Engineer: A phenylalanine on a loop marks the site on our target, a DUF6970 domain-containing protein from Hymenobacter.

The target sequence is: MKRILYFLLAGAASSLVSACDEVDIAKNTPTCIRTQTEEFARSAACTTDNRTIGASVKEYRFQGQTVYVLDQGSCISDGSAQVISENCQRLGFLGGFAGNTIINGESFDKAEYQRTIWQK

The starting minibinder is: MNKILKKFIEKILKVKITEKEAKEFVKELSKEFEDVVVYLKLYPNYQNAAIKYKKDGKKYVIFVNSYFGEYYLIDPENVSFSGDEVDIKIKV

Predicted complex (target, then binder):
Amino acid sequence: MKRILYFLLAGAASSLVSACDEVDIAKNTPTCIRTQTEEFARSAACTTDNRTIGASVKEYRFQGQTVYVLDQGSCISDGSAQVISENCQRLGFLGGFAGNTIINGESFDKAEYQRTIWQK
Amino acid sequence: MNKILKKFIEKILKVKITEKEAKEFVKELSKEFEDVVVYLKLYPNYQNAAIKYKKDGKKYVIFVNSYFGEYYLIDPENVSFSGDEVDIKIKV
Repeated sequence: MKRILYFLLAGAASSLVSACDEVDIAKNTPTCIRTQTEEFARSAACTTDNRTIGASVKEYRFQGQTVYVLDQGSCISDGSAQVISENCQRLGFLGGFAGNTIINGESFDKAEYQRTIWQK
Repeated sequence: MNKILKKFIEKILKVKITEKEAKEFVKELSKEFEDVVVYLKLYPNYQNAAIKYKKDGKKYVIFVNSYFGEYYLIDPENVSFSGDEVDIKIKV
């Protein structure tokens, strides 16, 4: 019994440590958004400091739906942000060297910020 | 979507395109479209592009973002950029 319990605890501890160390994501985030945020966080370069706005994922209300903006942060010259629905459908992009502000035919400046779900 | 344009977008999304390769695509696109201009912005591990062209009197812009693996047909009225804001500008 002790040897079997030790074996199971070691396996469970490894899984728990891996899951606990990934990213700090806001509560009540849709599962597909949480997954995409974890992937984005692993590759995102910009970290917030006195001169830099870090990479982030932010929740907005826009055109009667909840949307998420995956922003690369200010350390990327002419960086862009991806806009996705709460079902992780790709809606468009913001910024880039194109300077885009339009999502689904409407300026994203009309979007209402809700919360930041993750910030680097 | 035009076959050459599709191949160009796919190349930009999957591999770091060289200026020589991009010039060859622009030459081929110019056989079918008018006023073809391509802008490239290069980052260490990916690239973004804007492909401008005119067909049947109408202007088009495609923005390609290889970081997010996506491209967008955008209204030319909604964007503004110049060759000085990018790393490579290609026009034939």

How do they meet?

Analyst: All structures and binding effects here come from computation, not measurement. That residue, target Phe97, lies against binder Tyr39, Lys41, Asn48, Ala50, Phe63, Phe81 and Val86. Elsewhere, a binder loop carrying Tyr67 and Phe68 reaches Phe40 on a target helix.

Engineer: What does the binder substitution p.Phe63Leu do?

Analyst: The modelled interface deteriorates sharply. From the binder's third strand, Phe63 touches target Phe93, Phe97 and Ala98, whereas the mutant cannot be placed reliably. Leucine is hydrophobic too, but probably lacks the broad, flat face that suits this aromatic patch.

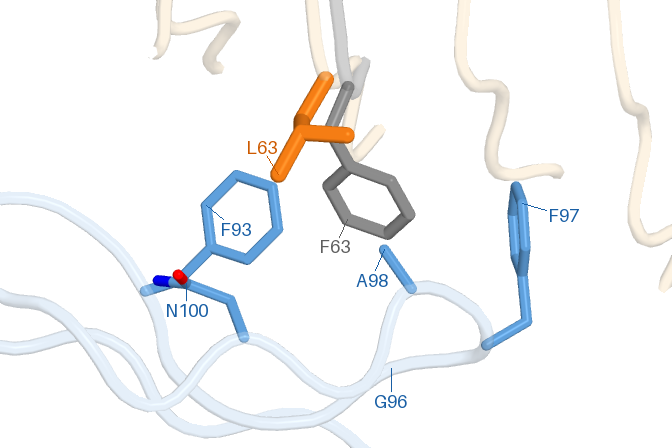
Binder p.Phe63Leu is shown with the old side chain gray, the new one orange, and target residues including Phe93, Phe97 and Ala98 blue. Here and below, any dashes link polar atoms that lie close in one sampled model; the description keeps to bonds found in a majority of the models.

Engineer: And p.Tyr72Gln, on the fourth strand?

Analyst: The modelled interaction gets stronger, and this mutant becomes the working design. Glutamine still rests on target Gly92 and Phe93 and adds a hydrogen bond to the Phe93 backbone. Binder Lys41 gains contacts with target Ser77 and Asp78, while binder Phe63 and Ile74 leave Phe93. The new bonding plausibly outweighs those losses.

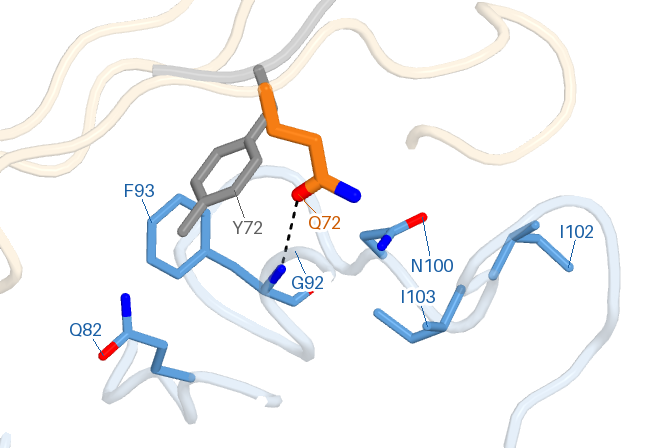
Binder p.Tyr72Gln appears with target Gly92, Phe93 and their neighbours.

Engineer: How does p.Asp84Ala fare?

Analyst: It improves the modelled interface and is carried forward. This loop aspartate has no stable partner, and alanine only grazes target Phe97. Binder Val79 gains target Asn100, binder Ser80 loses a backbone hydrogen bond to target Ala98, and binder Glu85 no longer sits close to target Asp78. The loop may be settling with less repulsion between acids.

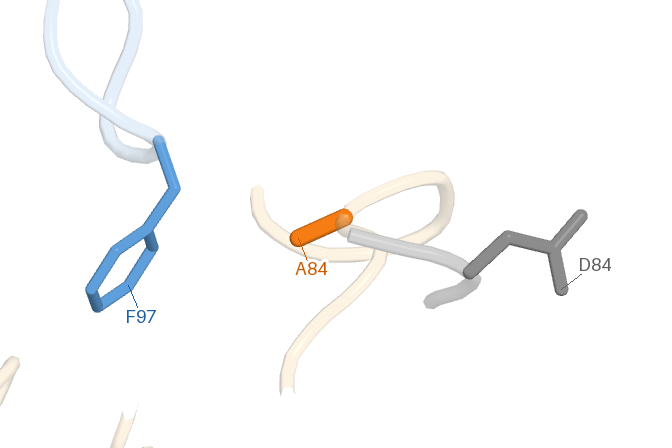
Binder p.Asp84Ala is shown near target Phe97, with the old binder laid onto the new pose.

Engineer: What about p.Gly69Asp?

Analyst: The modelled interface is about the same, so glycine stays. This fourth-strand position goes from no consistent contact to a backbone hydrogen bond with target Arg90, which brings no evident benefit.

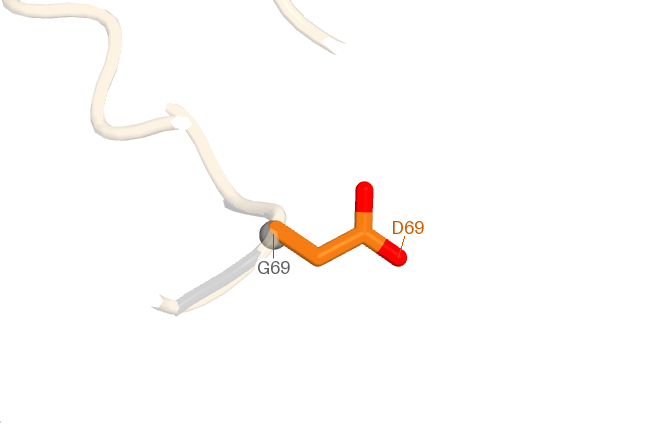
Binder p.Gly69Asp is shown with no target residue near enough to draw.

Engineer: And next door, p.Glu70Asp?

Analyst: The modelled interface improves, and Asp70 joins the working design. Both acids form a salt bridge with target Arg90 and lie against it and Phe93. A shorter side chain might hold the charge with less flexibility, but the unchanged contacts don't explain the gain.

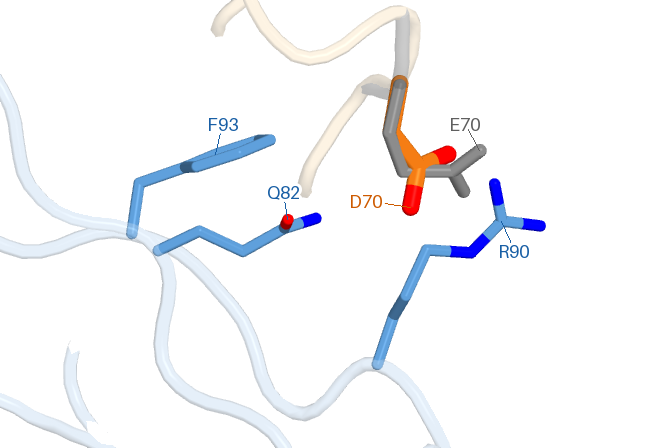
Binder p.Glu70Asp appears beside target Gln82, Arg90 and Phe93.

Engineer: What happens with p.Tyr43Gly, on the first strand?

Analyst: The modelled interaction gets much weaker. Tyrosine leans on target Ile76 and hydrogen-bonds to the backbone of Ser77 and Asp78. Glycine keeps none of this. Binder Lys41 also loses target Ser77, and binder Tyr46 its bond to target Gln72, suggesting that the ring steadies its neighbours.

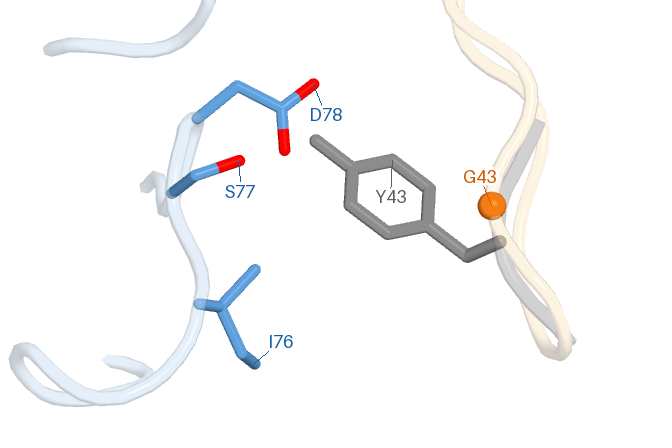
Binder p.Tyr43Gly is drawn with target Ile76, Ser77 and Asp78.

Engineer: What does p.Gln72Tyr do in the working design?

Analyst: Restoring tyrosine weakens the modelled interaction, so glutamine stays. The hydrogen bond to the backbone of target Phe93 disappears. Binder Phe63 and Ile74 regain that residue, but binder Asn65, Phe68 and Asp70 lose it. This again suggests that glutamine fits the target strand better than a bulky ring does.

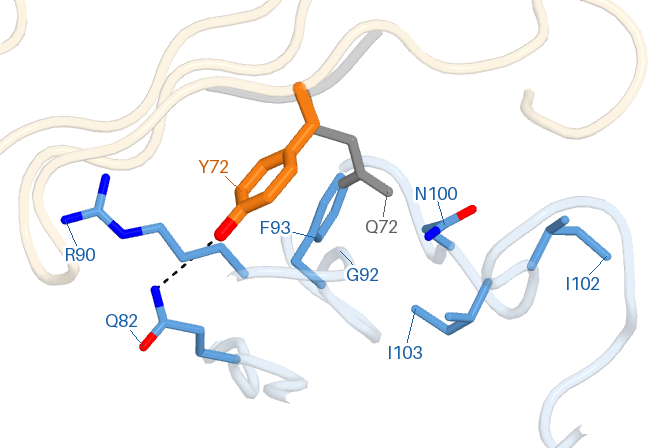
Binder p.Gln72Tyr is shown among target residues including Arg90, Gly92 and Phe93.

Engineer: How about p.Ala49Met, on the second strand?

Analyst: There is little change in the modelled interface, and alanine is retained. Either residue only brushes target Phe97, so the longer side chain apparently finds nothing more to cover.

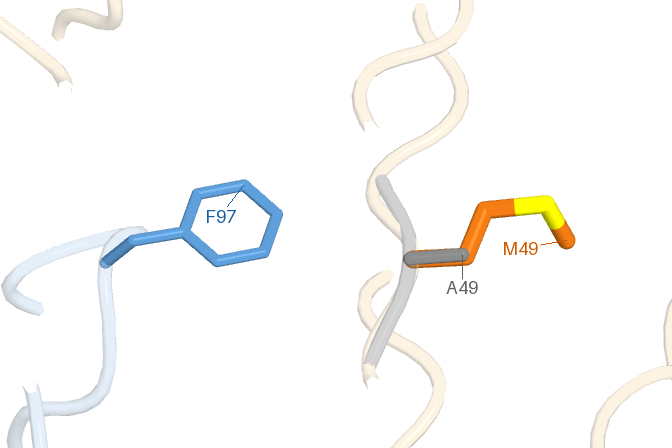
Binder p.Ala49Met appears with target Phe97.

Engineer: And p.Asn65Trp?

Analyst: The modelled interface deteriorates severely. Asparagine, on the third strand, hydrogen-bonds to target Ser80 and touches Phe93. With tryptophan, no dependable arrangement of the complex emerges. The large indole probably crowds a spot suited to a small polar group.

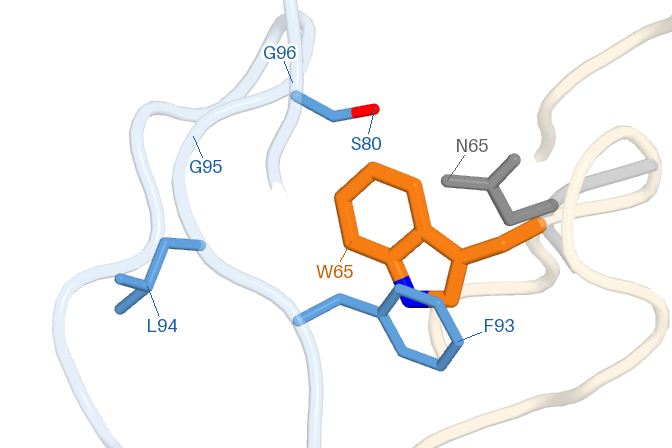
Binder p.Asn65Trp is drawn with target Ser80 and Phe93 through Gly96.

Engineer: What comes of p.Ile74Lys?

Analyst: A far weaker modelled interaction. In the working design, this fourth-strand isoleucine rests against target Asn100, while the mutant's placement is uncertain. One possible reason is the cost of partly burying a charge where a branched hydrocarbon fits.

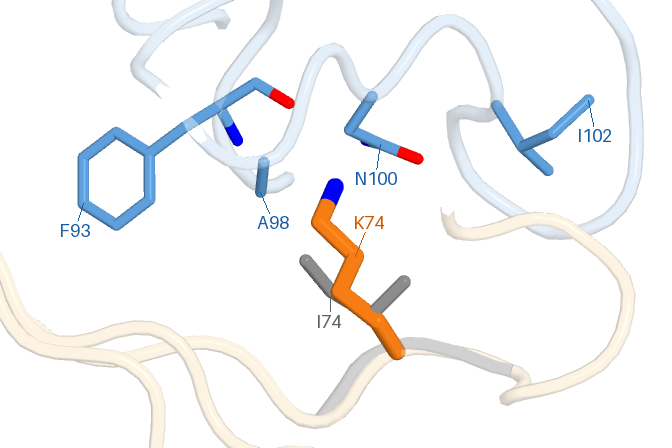
Binder p.Ile74Lys is laid onto the earlier design's pose, beside target Phe93, Ala98, Asn100 and Ile102.

Engineer: Back on the first strand, what about p.Tyr43Gln?

Analyst: The modelled interface deteriorates greatly. Glutamine keeps the hydrogen bond to the backbone of target Ser77, but loses the one to Asp78 and the packing against Ile76. Taken with the glycine mutant, this suggests that the target loop needs both tyrosine's ring surface and its long polar reach.

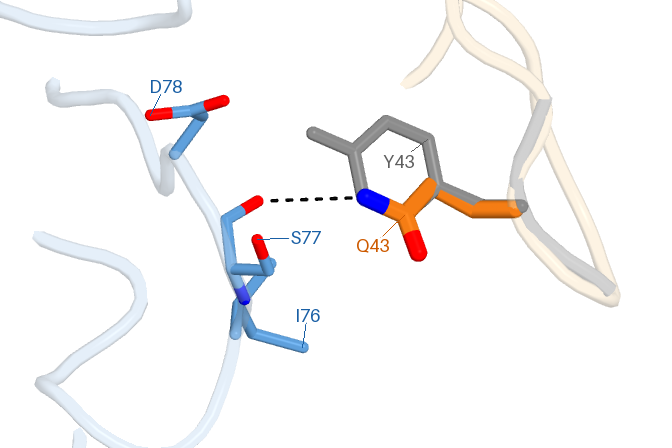
Binder p.Tyr43Gln appears beside target Ile76, Ser77 and Asp78.

Engineer: How does p.Gln72Glu compare with the working design?

Analyst: Its modelled interaction is weaker. Glutamate still touches target Gly92 and Phe93 and bonds to the Phe93 backbone, so that bond alone isn't enough. Binder Phe68 gains target Ser80, while binder Lys41 loses target Ser77 and binder Ile74 loses target Asn100. With the shapes so similar, the likely cause is the charge, which is harder to remove from water than a neutral amide.

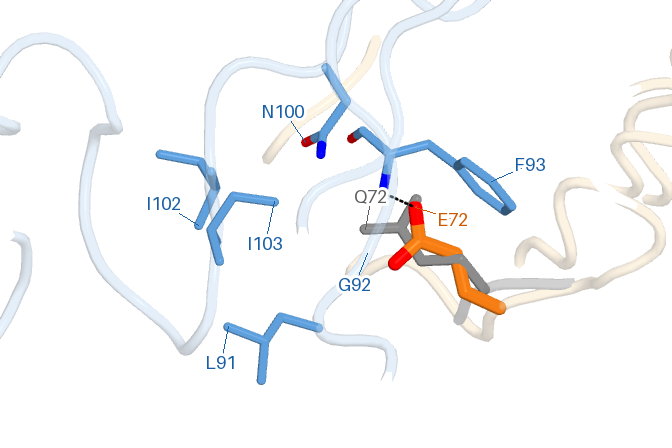
Binder p.Gln72Glu is shown with target residues including Gly92, Phe93 and Asn100.

Engineer: What does p.Asn78Tyr do?

Analyst: It leaves the modelled interface essentially unchanged. Asparagine in this binder loop lies against target Ile102, and tyrosine does likewise without finding another partner.

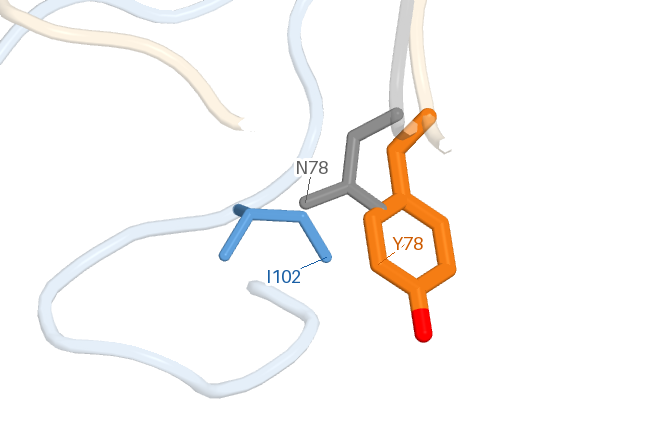
Binder p.Asn78Tyr is drawn beside target Ile102.

Engineer: And p.Asn78Val?

Analyst: The modelled interaction holds about level. Valine only skims target Ile102, and binder Val79 loses target Asn100, so those contacts seem to contribute little.

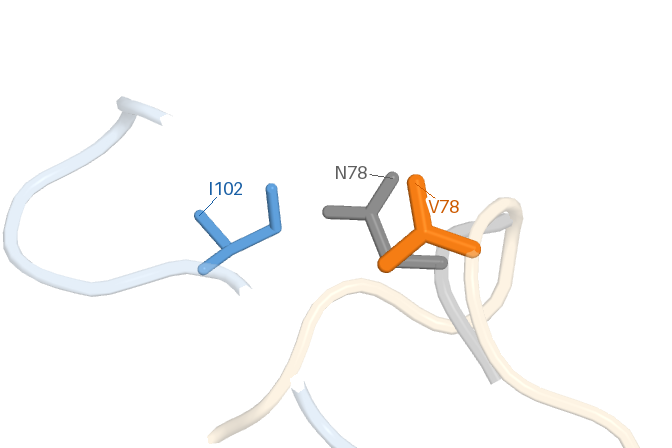
Binder p.Asn78Val appears with target Ile102.

Engineer: What about p.Asn78Phe?

Analyst: No appreciable change in the modelled interface, so asparagine remains. Phenylalanine keeps the contact with target Ile102. Polar, branched and aromatic residues all fare alike here, as might be expected at an interface's rim.

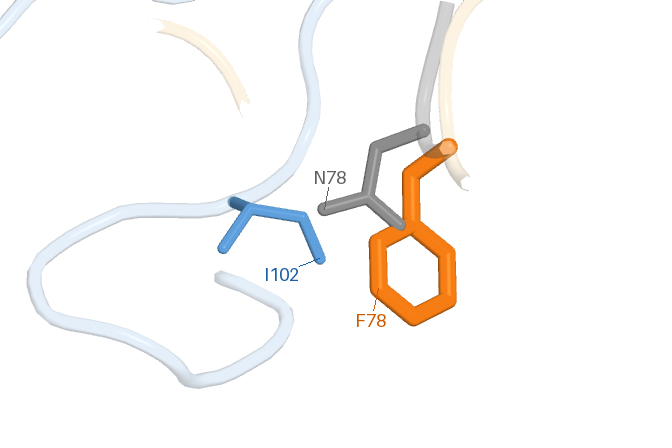
Binder p.Asn78Phe is shown next to target Ile102.

Engineer: How does p.Lys41Gly turn out?

Analyst: The modelled interaction becomes far weaker. This first-strand lysine forms a salt bridge with target Asp78 and lies along Ser77, Asp78 and Phe97. The mutant has no trustworthy docked position, probably because glycine removes both the complementary charge and the hydrocarbon stem that helps enclose Phe97.

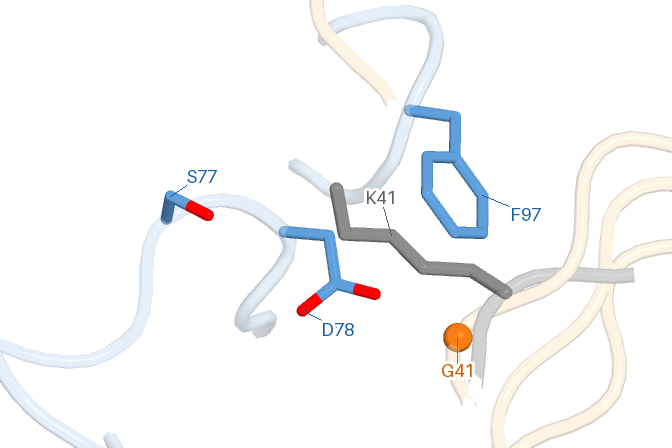
Binder p.Lys41Gly is drawn with target Ser77, Asp78 and Phe97.

Engineer: And p.Phe68Met?

Analyst: The modelled interface deteriorates markedly. From its loop, binder Phe68 nestles among target Phe40, Leu70, Gln72, Ala81, Gln82 and Phe93. With methionine, the binding geometry is unresolved. A slim, flexible chain presumably fills this pocket less well than a rigid ring.

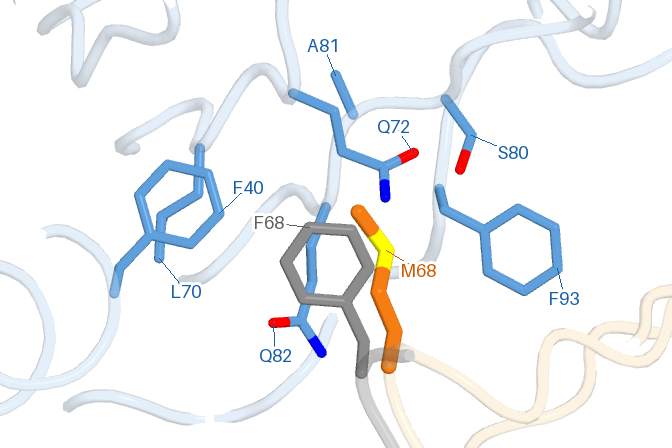
Binder p.Phe68Met appears among target residues including Phe40, Leu70 and Phe93.

Engineer: What is the effect of p.Glu85Gln?

Analyst: The modelled interaction is much as before, and the substitution is not kept. Both loop residues make only glancing contact with target Asp78. There may be little repulsion left to relieve, since these acids have been further apart since p.Asp84Ala.

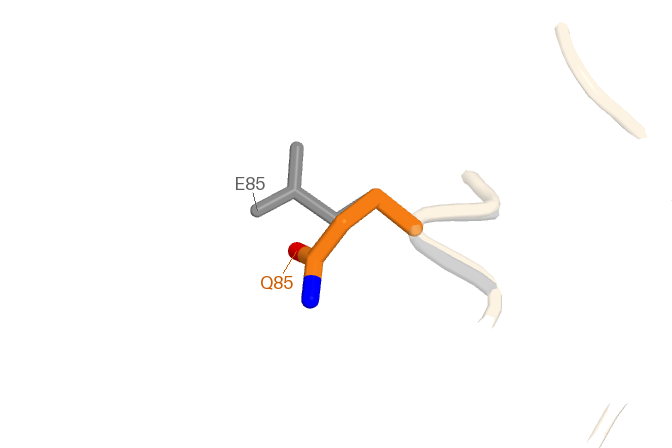
Binder p.Glu85Gln is shown without target residues, none being close enough to draw.

Engineer: And p.Phe68His?

Analyst: That makes the modelled interaction much weaker. Phenylalanine's contacts around target Phe40 and Leu70 give way to a complex that cannot be predicted with confidence. Histidine is aromatic but smaller and more polar, so together with methionine it suggests that the pocket wants both a ring and a hydrophobic surface.

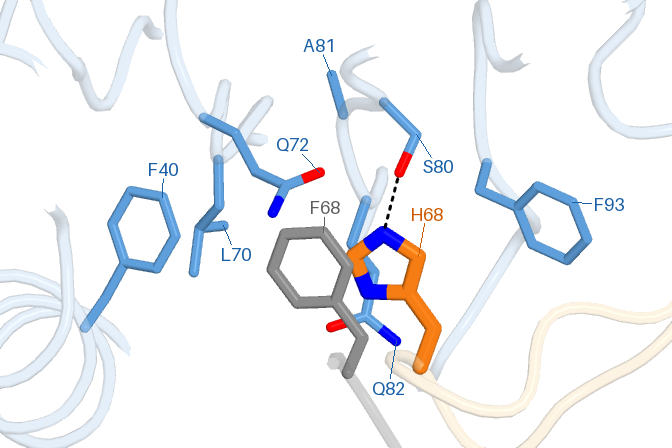
Binder p.Phe68His is drawn with target residues including Phe40, Leu70 and Gln82.

Engineer: Which design comes out best overall?

Analyst: The one carrying p.Glu70Asp/p.Tyr72Gln/p.Asp84Ala. Its modelled interface is confidently predicted and greatly improved over the start.

Its sequence is: MNKILKKFIEKILKVKITEKEAKEFVKELSKEFEDVVVYLKLYPNYQNAAIKYKKDGKKYVIFVNSYFGDYQLIDPENVSFSGAEVDIKIKV

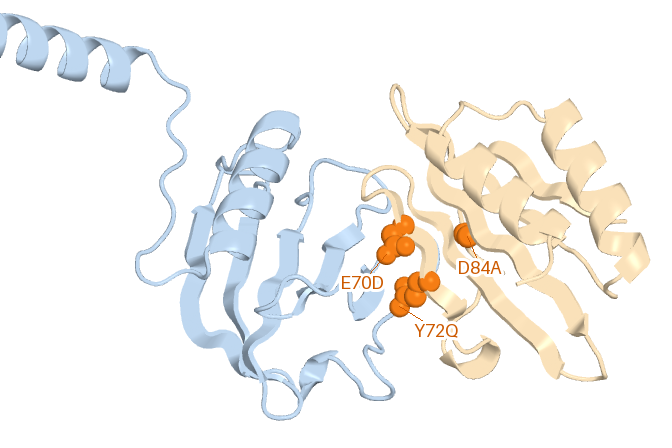
The whole final complex shows the target in pale blue and the binder in pale orange, with the side chains of p.Glu70Asp/p.Tyr72Gln/p.Asp84Ala as orange spheres.

Engineer: So what does this target want from a binder?

Analyst: The predictions favor hydrophobic rings at binder positions 63 and 68: phenylalanine against target Phe97 and Ala98, and phenylalanine in the pocket by target Phe40 and Leu70. The target loop from Ile76 to Asp78 is best met by binder Tyr43, with its ring and hydroxyl, and Lys41, with its long stem and positive charge. They also favor a small polar residue at binder 65 and a branched hydrophobe at 74, though each rests on a single drastic substitution.

Along target Arg90 to Phe93, the preferred binder residues are the short acid Asp70 and the neutral amide Gln72, which outdoes both tyrosine and glutamate. Alanine is preferred to aspartate at binder 84, while 49, 69, 78 and 85 are indifferent to the changes tried. For a strong predicted interaction, avoid trimming binder Lys41 or Tyr43, giving up either central phenylalanine, adding bulk at 65, or placing a charge at 72 or 74.